The target is the regulatory protein RecX from Pseudomonadota.

Target sequence: MKKKISTKDIRLKIMNALSRREHSEKEIYLKFINLVDSKNNLLEEIVKLKEEGLISNQRYAEAYIRSRFHSGFGPVRIKYELGKKGVIETTIIKAFQETDLDWDDKLKSEFKKKYESNEVKNLNINKISKFFLYRGFDLEKISKLIKSN

Starting minibinder sequence: MVSLIREMLEDLDEMLEKKADPDAIKPYLFLVRRAIKSLADKHPEKAEDVRAFRRKLAELIRRYEEYVASQ

The two are predicted to dock like this:
């Protein structure tokens, strides 16, 4: 028989999750809401952990941006995904500023990884454009890159 | 740019027809809207195409909203 997490134990369970990586407030809520015996106690503990600095949407957003950057995704998609994770726009803007990543350089390197320079003139430009648009890069930057190759 | 946007709208139409994951559709809708704006800004001579694309996108947004509401 699976026992619900009591008020006494909820903090320890949340801390264990946080020890593995940053989580957004919404992520913690969704992770534990169906496992606890009291919604109000979960919400109160999230507030306490925020006040203590152990939950931070800012740090979560920065870690998320870095992870998605390394996976080859662009800022347009990452901003959308962070919004779905419950991070508000002002925090997203600050997180992009704090990570200070070179998105133009990232687009160039992902393009080089996928295509050899001679290959581009024989490729479907629309297919190339759609791939990087779906990855979340800016259309004007994609178009400029394709023209220069 | 006209042919790219046309293909992207066709892709969205197909995604909705096949009941793709709404979280894959929503960001693509934003990207198409931005692509249409870029066409309008850079190529004012393509105003007729822009109007047609905006009408089609509005239709796809309505279908998306109906699909999400049914989930």
């Amino acid at each position: 028989m699976k026992k619900k997490i009591s008020t006494k134990d909820i903090r320890l369970k949340i801390m264990n999750a946080l020890s593995r990586r940053e989580h957004s407030e919404k992520e913690i809520y969704l992770k534990f809401i169906n496992l606890v015996d009291s919604k109000n106690n979960l919400l109160e503990e999230i507030v306490k952990l925020k006040e203590e600095g152990l939950i931070s949407n800012q740090r979560y957003a920065e870690a998320y941006i870095r992870s998605r950057f390394h996976s080859g995704f662009g800022p347009v998609r990452i901003k959308y995904e962070l919004g779905k994770k419950g991070v508000i726009e002002t925090t997203i803007i600050k997180a992009f500023q704090e990570t200070d990543l070179d998105w133009d350089d990232k687009l160039k390197s992902e393009f080089k990884k996928k295509y050899e320079s001679n290959e581009v003139k024989n490729l479907n430009i629309n297919k190339i454009s759609k791939f990087f648009l779906y990855r979340g890069f800016d259309l004007e930057k994609i178009s400029k890159l394709i023209k220069s190759n | 740019m006209v042919s790219l946007i046309r293909e992207m709208l066709e892709d969205l139409d197909e995604m909705l027809e096949k009941k793709a994951d709404p979280d894959a559709i929503k960001p693509y809708l934003f990207l198409v809207r931005r692509a249409i704006k870029s066409l309008a800004d850079k190529h004012p001579e393509k105003a007729e195409d822009v109007r047609a694309f905006r009408r089609k996108l509005a239709e796809l947004i309505r279908r998306y909203e109906e699909y999400v509401a049914s989930q």

All structures and outcomes here come from computation rather than measurement, and real binding may differ.

Problem: What does A24V+S38N do? The binder's Ala24 and Ser38, both on its second helix, only graze the target's Tyr134 and Glu140, respectively.

Solution: Predicted binding is about the same. Asn38 forms a hydrogen bond with Glu140, while Val24 finds no lasting contact. An exposed hydrogen bond competes with water, which may be why it adds little. The starting design remains the running best.

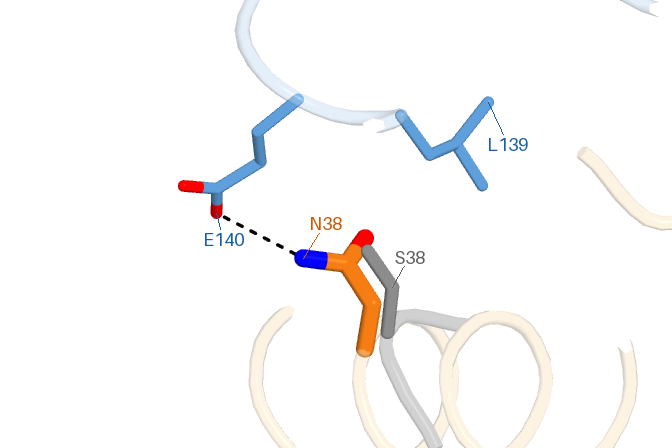
S38N near the target's Leu139 and Glu140, with the old side chain in gray, the new one in orange and target residues in blue. In every panel, a dashed line is a polar contact in that particular model; only those that persist from model to model count as bonds in the text.

Problem: On the binder's first helix, Glu7 rests against the target's Asn126, hydrogen-bonds to it and forms a salt bridge with Lys130. How does the shorter acid of E7D compare?

Solution: The calculation sees little difference, and Glu7 stays. Asp7 keeps the hydrogen bond and touches Lys130 without a salt bridge, suggesting that this charge pair is not essential.

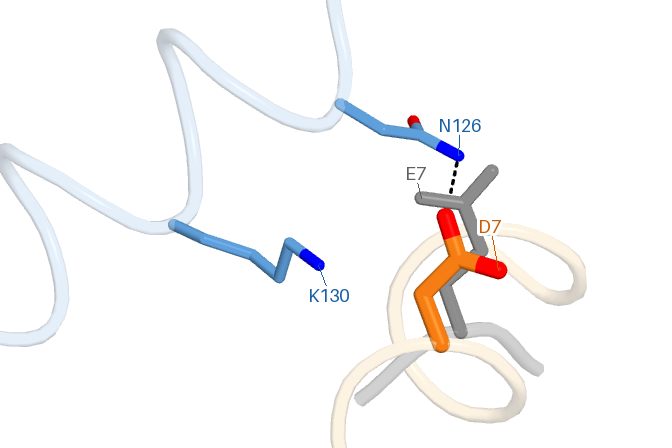
E7D with the target's Asn126 and Lys130.

Problem: The binder's Ala35, on the second helix, lightly brushes the target's Leu139. What happens with A35K?

Solution: The mutation is disfavored by the calculation and dropped. The variant has no reliable pose, so its contacts are unknown. A long, charged side chain may fit poorly beside the hydrophobic leucine.

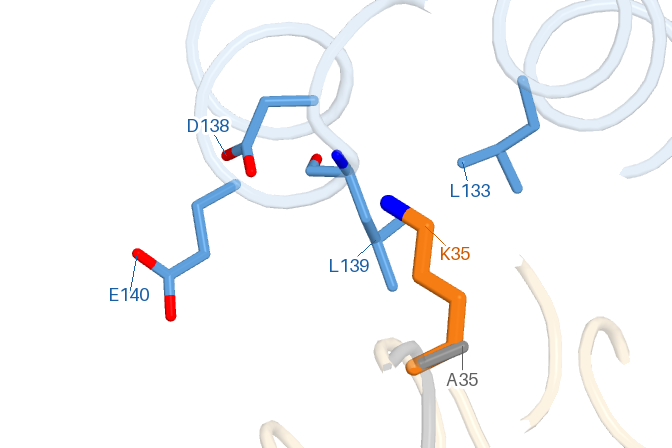
A35K, overlaid on the earlier design's pose, with the target's Leu133, Asp138, Leu139 and Glu140.

Problem: E7A cuts the binder's Glu7, partner of the target's Asn126 and Lys130, back to a methyl group. What follows?

Solution: The predicted effect is negative, and Glu7 is retained. The model cannot place this variant with confidence either. Alanine lacks the polar tip that aspartate preserves, which may be the difference.

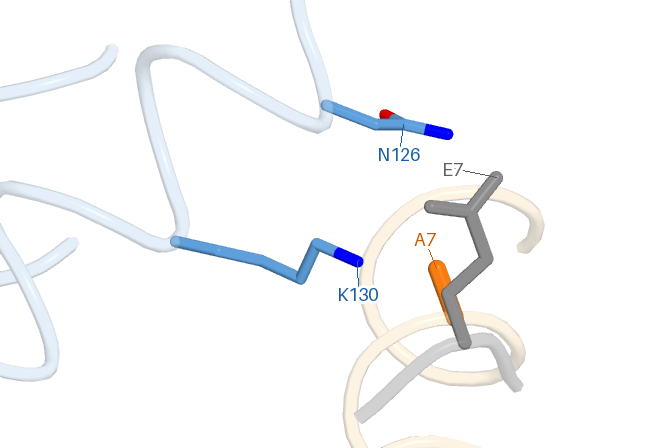
E7A with the target's Asn126 and Lys130.

Problem: Arg34, on the binder's second helix, forms a salt bridge with the target's Asp138. What comes of reversing its charge with R34E?

Solution: The variant is a far better predicted binder and becomes the running best. Glu34 lies against the target's Val76 instead. Nearby, the binder's Leu31 moves from the target's Leu133 to Arg77, and its Leu4 picks up Leu133, while its Asp23 loses a salt bridge with Lys84. The interface may settle differently as a whole, but these contacts do not explain so large a gain.

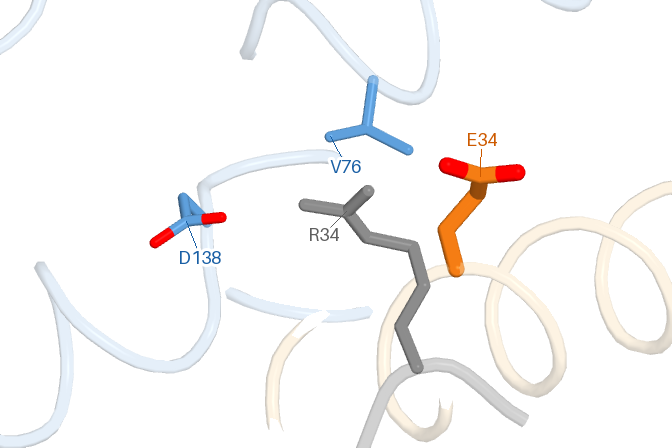
R34E with the target's Val76 and Asp138.

Problem: Leu31, in the middle of the binder's second helix, touches the target's Val76, Arg77 and Tyr134. How does the smaller, more polar side chain of L31T fare?

Solution: Predicted binding hardly moves, and Leu31 stays. Thr31 gives up those partners for the target's Leu133. Its methyl group may supply enough nonpolar contact for this spot.

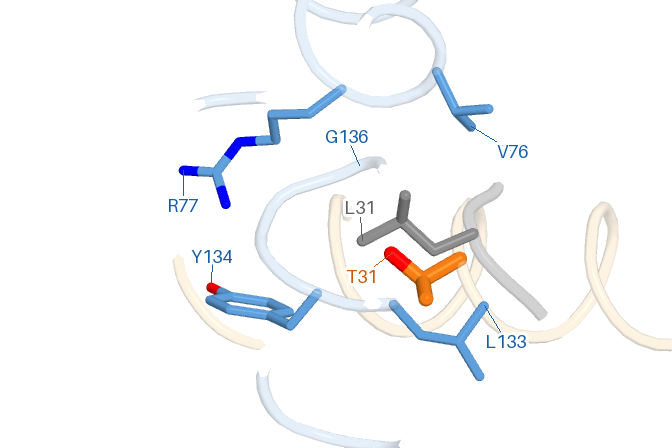
L31T with the target's Val76, Arg77, Leu133, Tyr134 and Gly136.

Problem: The neighboring binder residue, Phe30, lies against the target's Val76 and Tyr80. What is the effect of F30M?

Solution: It is predicted to impair binding and is set aside. Met30 keeps Tyr80 but not Val76, and the binder's His43 loses a hydrogen bond with the target's Glu140, although its Lys42 gains a salt bridge there. Ordering a flexible methionine may cost more than its contact returns.

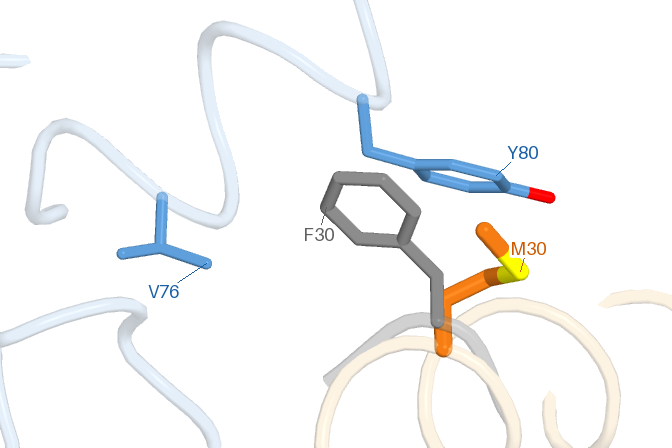
F30M with the target's Val76 and Tyr80.

Problem: One turn earlier, the binder's Lys26 only skims the target's Tyr80. What does K26Y bring?

Solution: This variant is a poorer predicted binder, so Lys26 remains. Tyr26 does settle against Tyr80, but the binder's Leu31 loses the target's Val76 and its Met1 loses Ser143. The added ring may nudge the binder out of position.

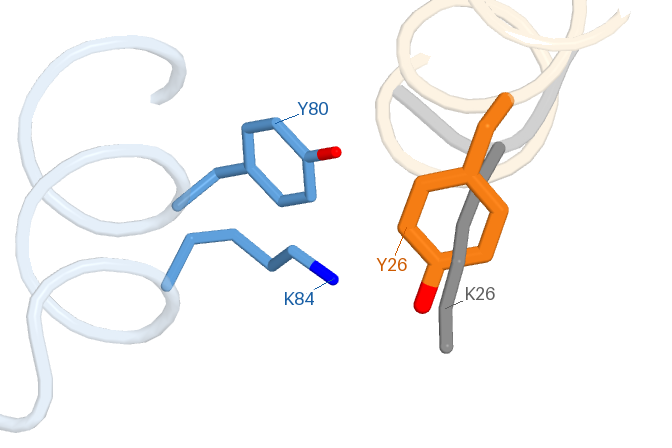
K26Y with the target's Tyr80 and Lys84.

Problem: The binder's Pro27, early in the second helix, also touches the target's Tyr80. What happens with P27F?

Solution: The predicted effect is strongly positive, and the running best now carries R34E+P27F. Phe27 reaches the target's Arg77 and Tyr134 as well as Tyr80. Two tyrosines and an arginine make good company for an aromatic ring, which probably fills space that proline leaves open. Salt bridges also form from the binder's Asp23 to the target's Lys84 and from its Lys42 to Glu140.

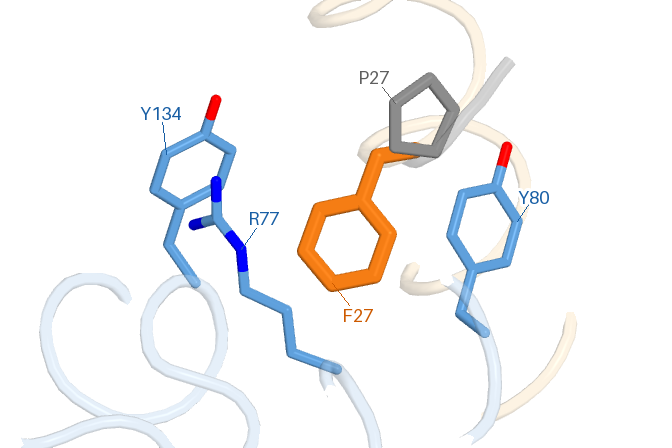
P27F with the target's Arg77, Tyr80 and Tyr134.

Problem: On the first helix, the binder's Met8 nestles against the target's Lys130 and Leu133. How does M8F fare?

Solution: The calculation disfavors it, and Met8 is kept. Phe8 has the same partners, but the binder's Ser3 loses its hydrogen bond with the target's Asn126, Leu4 leaves Lys130, and the Asp23 salt bridge breaks. Despite new contacts around the target's Leu139 and Glu140, the rigid ring seems to shift the helix unfavorably.

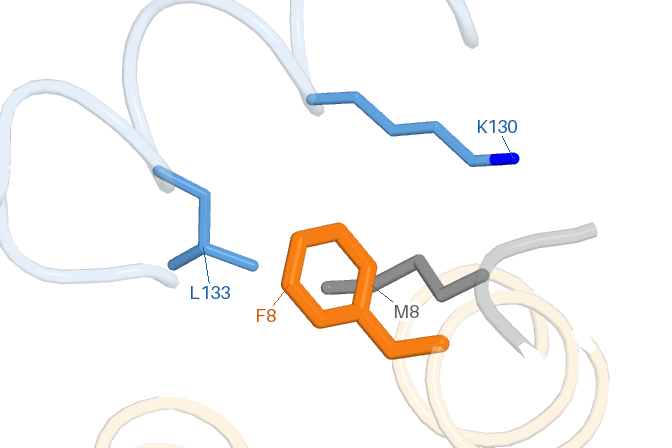
M8F with the target's Lys130 and Leu133.

Problem: The binder's Leu4 sits among the target's Asn126, Ser129, Lys130 and Leu139, while its Phe30 touches Tyr80. What is the net result of L4F+F30N?

Solution: The predicted effect is neutral, and neither mutation is adopted. Phe4 keeps the leucine's partners and adds the target's Leu133, whereas Asn30 scarcely reaches Tyr80. A gain may offset a loss, or both changes may be harmless.

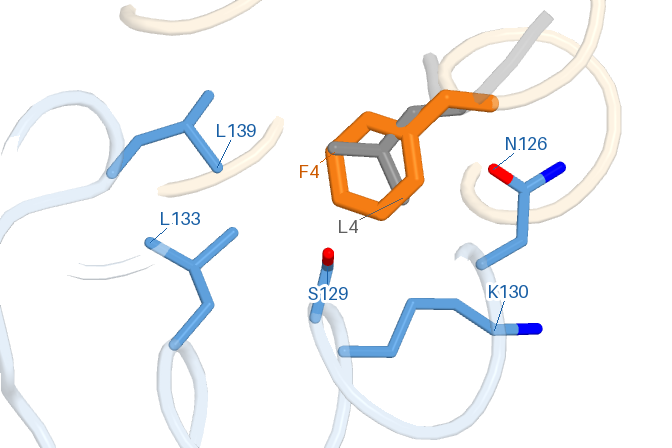
L4F with the target's Asn126, Ser129, Lys130, Leu133 and Leu139.

Problem: The binder's Glu7 pairs with the target's Asn126 and Lys130, and its Asp23 with Lys84. What does replacing both acids through E7L+D23N do?

Solution: The pair is predicted to impair binding and is discarded. Leu7 touches Asn126 without a hydrogen bond, Asn23 has no stable partner, and the binder's Ser3 and Leu4 also let go of Asn126. A nonpolar residue at position 7 may unsettle this polar patch, though the step cannot separate the two mutations.

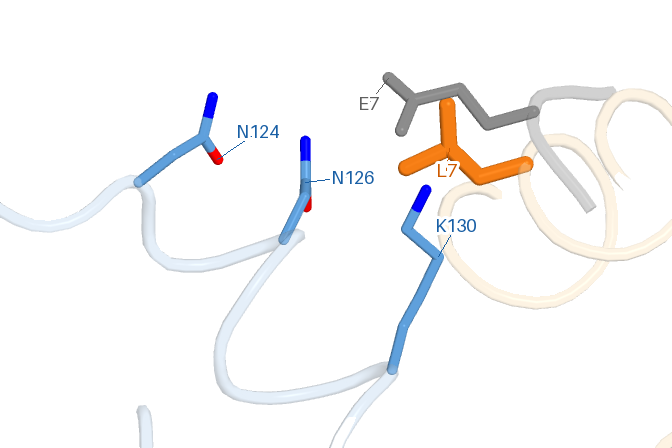
E7L with the target's Asn124, Asn126 and Lys130.

Problem: In the running best, the binder's Phe30 leans on the target's Tyr80. How does the smaller, polar ring of F30H compare?

Solution: Predicted binding is essentially unchanged, and Phe30 stays. His30 keeps the Tyr80 contact. Together with the asparagine variant, this suggests that the position need not be strongly hydrophobic.

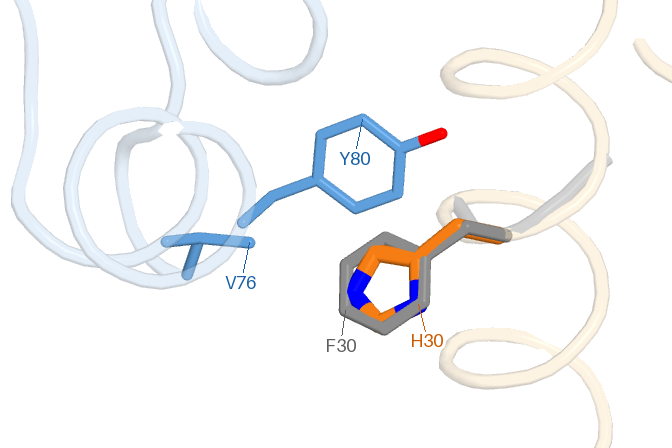
F30H with the target's Val76 and Tyr80.

Problem: The binder's Glu34 and Ser38, a turn apart, currently have no lasting contact with the target. What happens with E34R+S38K?

Solution: The pair is favored by the calculation and joins P27F in the running best. Arg34 and Lys38 both form salt bridges with the target's Asp138, and Arg34 also lies against Val76. Positive charges plausibly suit this acidic loop residue, but neither mutation can take the credit alone. Since removing Arg34 helped earlier, its value seems to depend on the surrounding sequence.

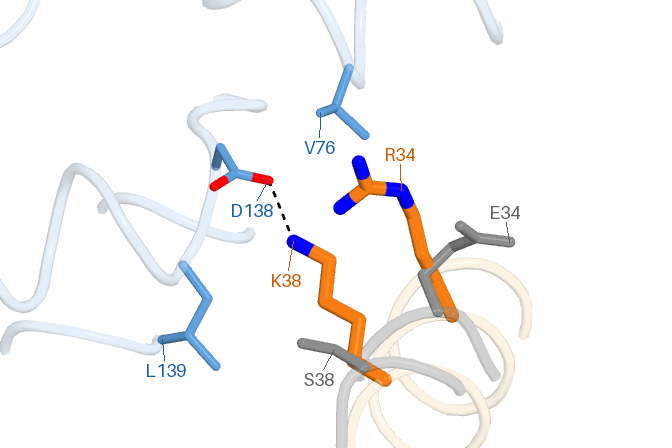
E34R+S38K with the target's Val76, Asp138 and Leu139.

Problem: A turn further along, the binder's Lys42 makes a salt bridge with the target's Glu140. What does K42W change?

Solution: The calculation has no clear preference, so Lys42 remains. Trp42 makes only glancing contact with Glu140. The lost salt bridge lies at the edge of the interface and probably contributes little.

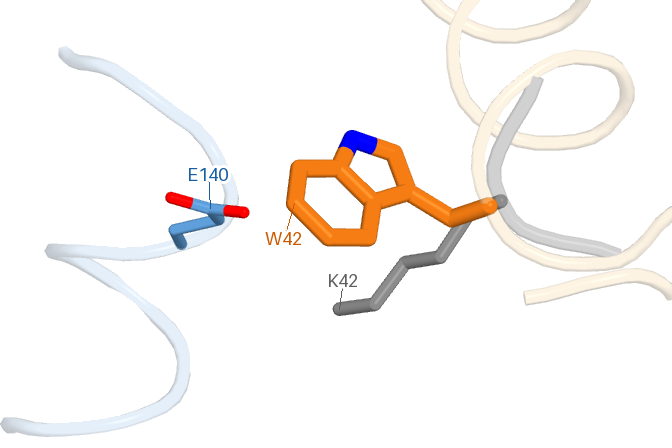
K42W with the target's Glu140.

Problem: The binder's Ala24 grazes the target's Tyr134, and its Leu31 rests against the same ring. What comes of enlarging both with A24L+L31F?

Solution: The result is a far poorer predicted binder, and both mutations are dropped. Leu24 holds no steady contact, while Phe31 touches the target's Val76, Arg77, Leu133, Tyr134 and Gly136. Yet the salt bridges from the binder's Asp23 and Arg34 are lost. Phe31 may crowd a site already shared with Phe27, although Leu24 could also be responsible.

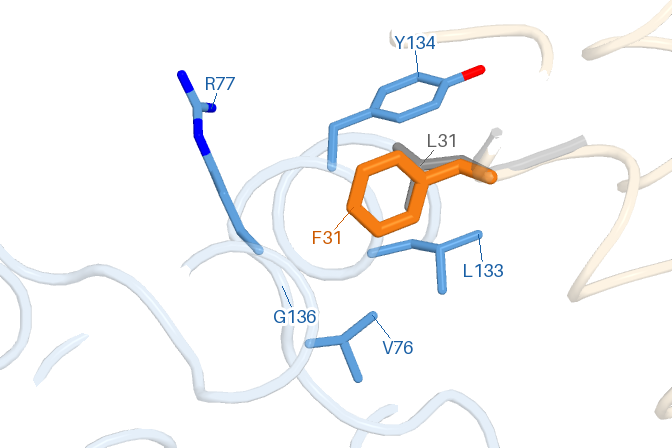
L31F with the target's Val76, Arg77, Leu133, Tyr134 and Gly136.

Problem: The binder's Glu7 still hydrogen-bonds to the target's Asn126 and pairs with Lys130. What does the uncharged amide of E7Q do?

Solution: Predicted binding stays about level, and Glu7 is kept. Gln7 rests against Asn126 with neither the hydrogen bond nor the salt bridge. A polar side chain of similar shape appears to be enough.

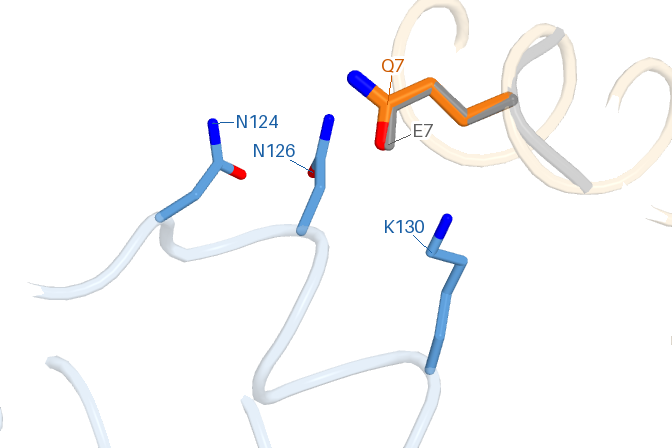
E7Q with the target's Asn124, Asn126 and Lys130.

Problem: E7R gives the same binder position a positive charge, in place of the glutamate that engages the target's Asn126 and Lys130. How does it fare?

Solution: The predicted effect is negative, leaving the running best unchanged. Arg7 only brushes the target's Asn124, Asn126 and Lys130. Repulsion from the lysine is a likely cause.

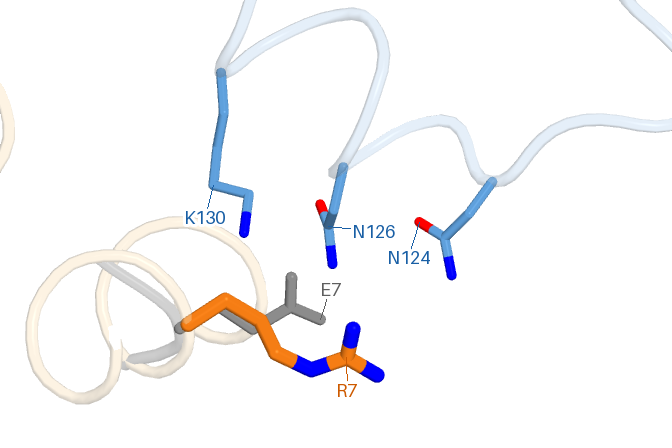
E7R with the target's Asn124, Asn126 and Lys130.

The best design overall differs from the start by P27F+S38K, position 34 having returned to arginine. It is a far better predicted binder than the starting design, and its interface is modelled with confidence.

Final sequence: MVSLIREMLEDLDEMLEKKADPDAIKFYLFLVRRAIKKLADKHPEKAEDVRAFRRKLAELIRRYEEYVASQ

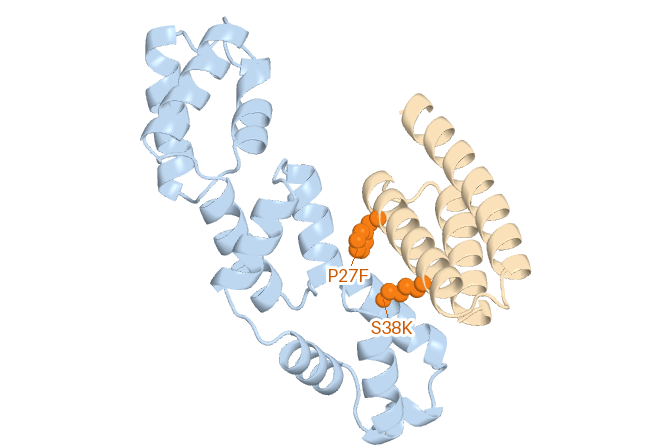
The final complex, with the target in pale blue, the binder in pale orange and side chains that differ from the start as orange spheres.

Against RecX, the predictions favor an aromatic ring at binder position 27, set among the target's Arg77, Tyr80 and Tyr134. Around it, Tyr28 and Leu31 touch Tyr134, and Phe30 covers Val76 and Tyr80. Position 30 also accepts histidine and position 31 threonine. Further along, the calculation favors Arg34 and Lys38 together, facing the target's Asp138, although glutamate at 34 does well in an earlier setting. The charge at position 42 appears dispensable.

On the binder's first helix, the favored arrangement has Leu4 and the flexible Met8 lying along the target's surface from Asn126 to Leu139, with Ser3 hydrogen-bonding to Asn126 and Asp11 pairing with Lys130. Position 7 does best with an acid or a neutral amide.

The predictions argue against alanine or arginine at binder position 7, phenylalanine at 8, tyrosine at 26, methionine at 30 and lysine at 35, and against the pairs E7L+D23N and A24L+L31F. Added bulk is rewarded at position 27, but elsewhere a larger side chain can gain contacts while the design as a whole ranks lower.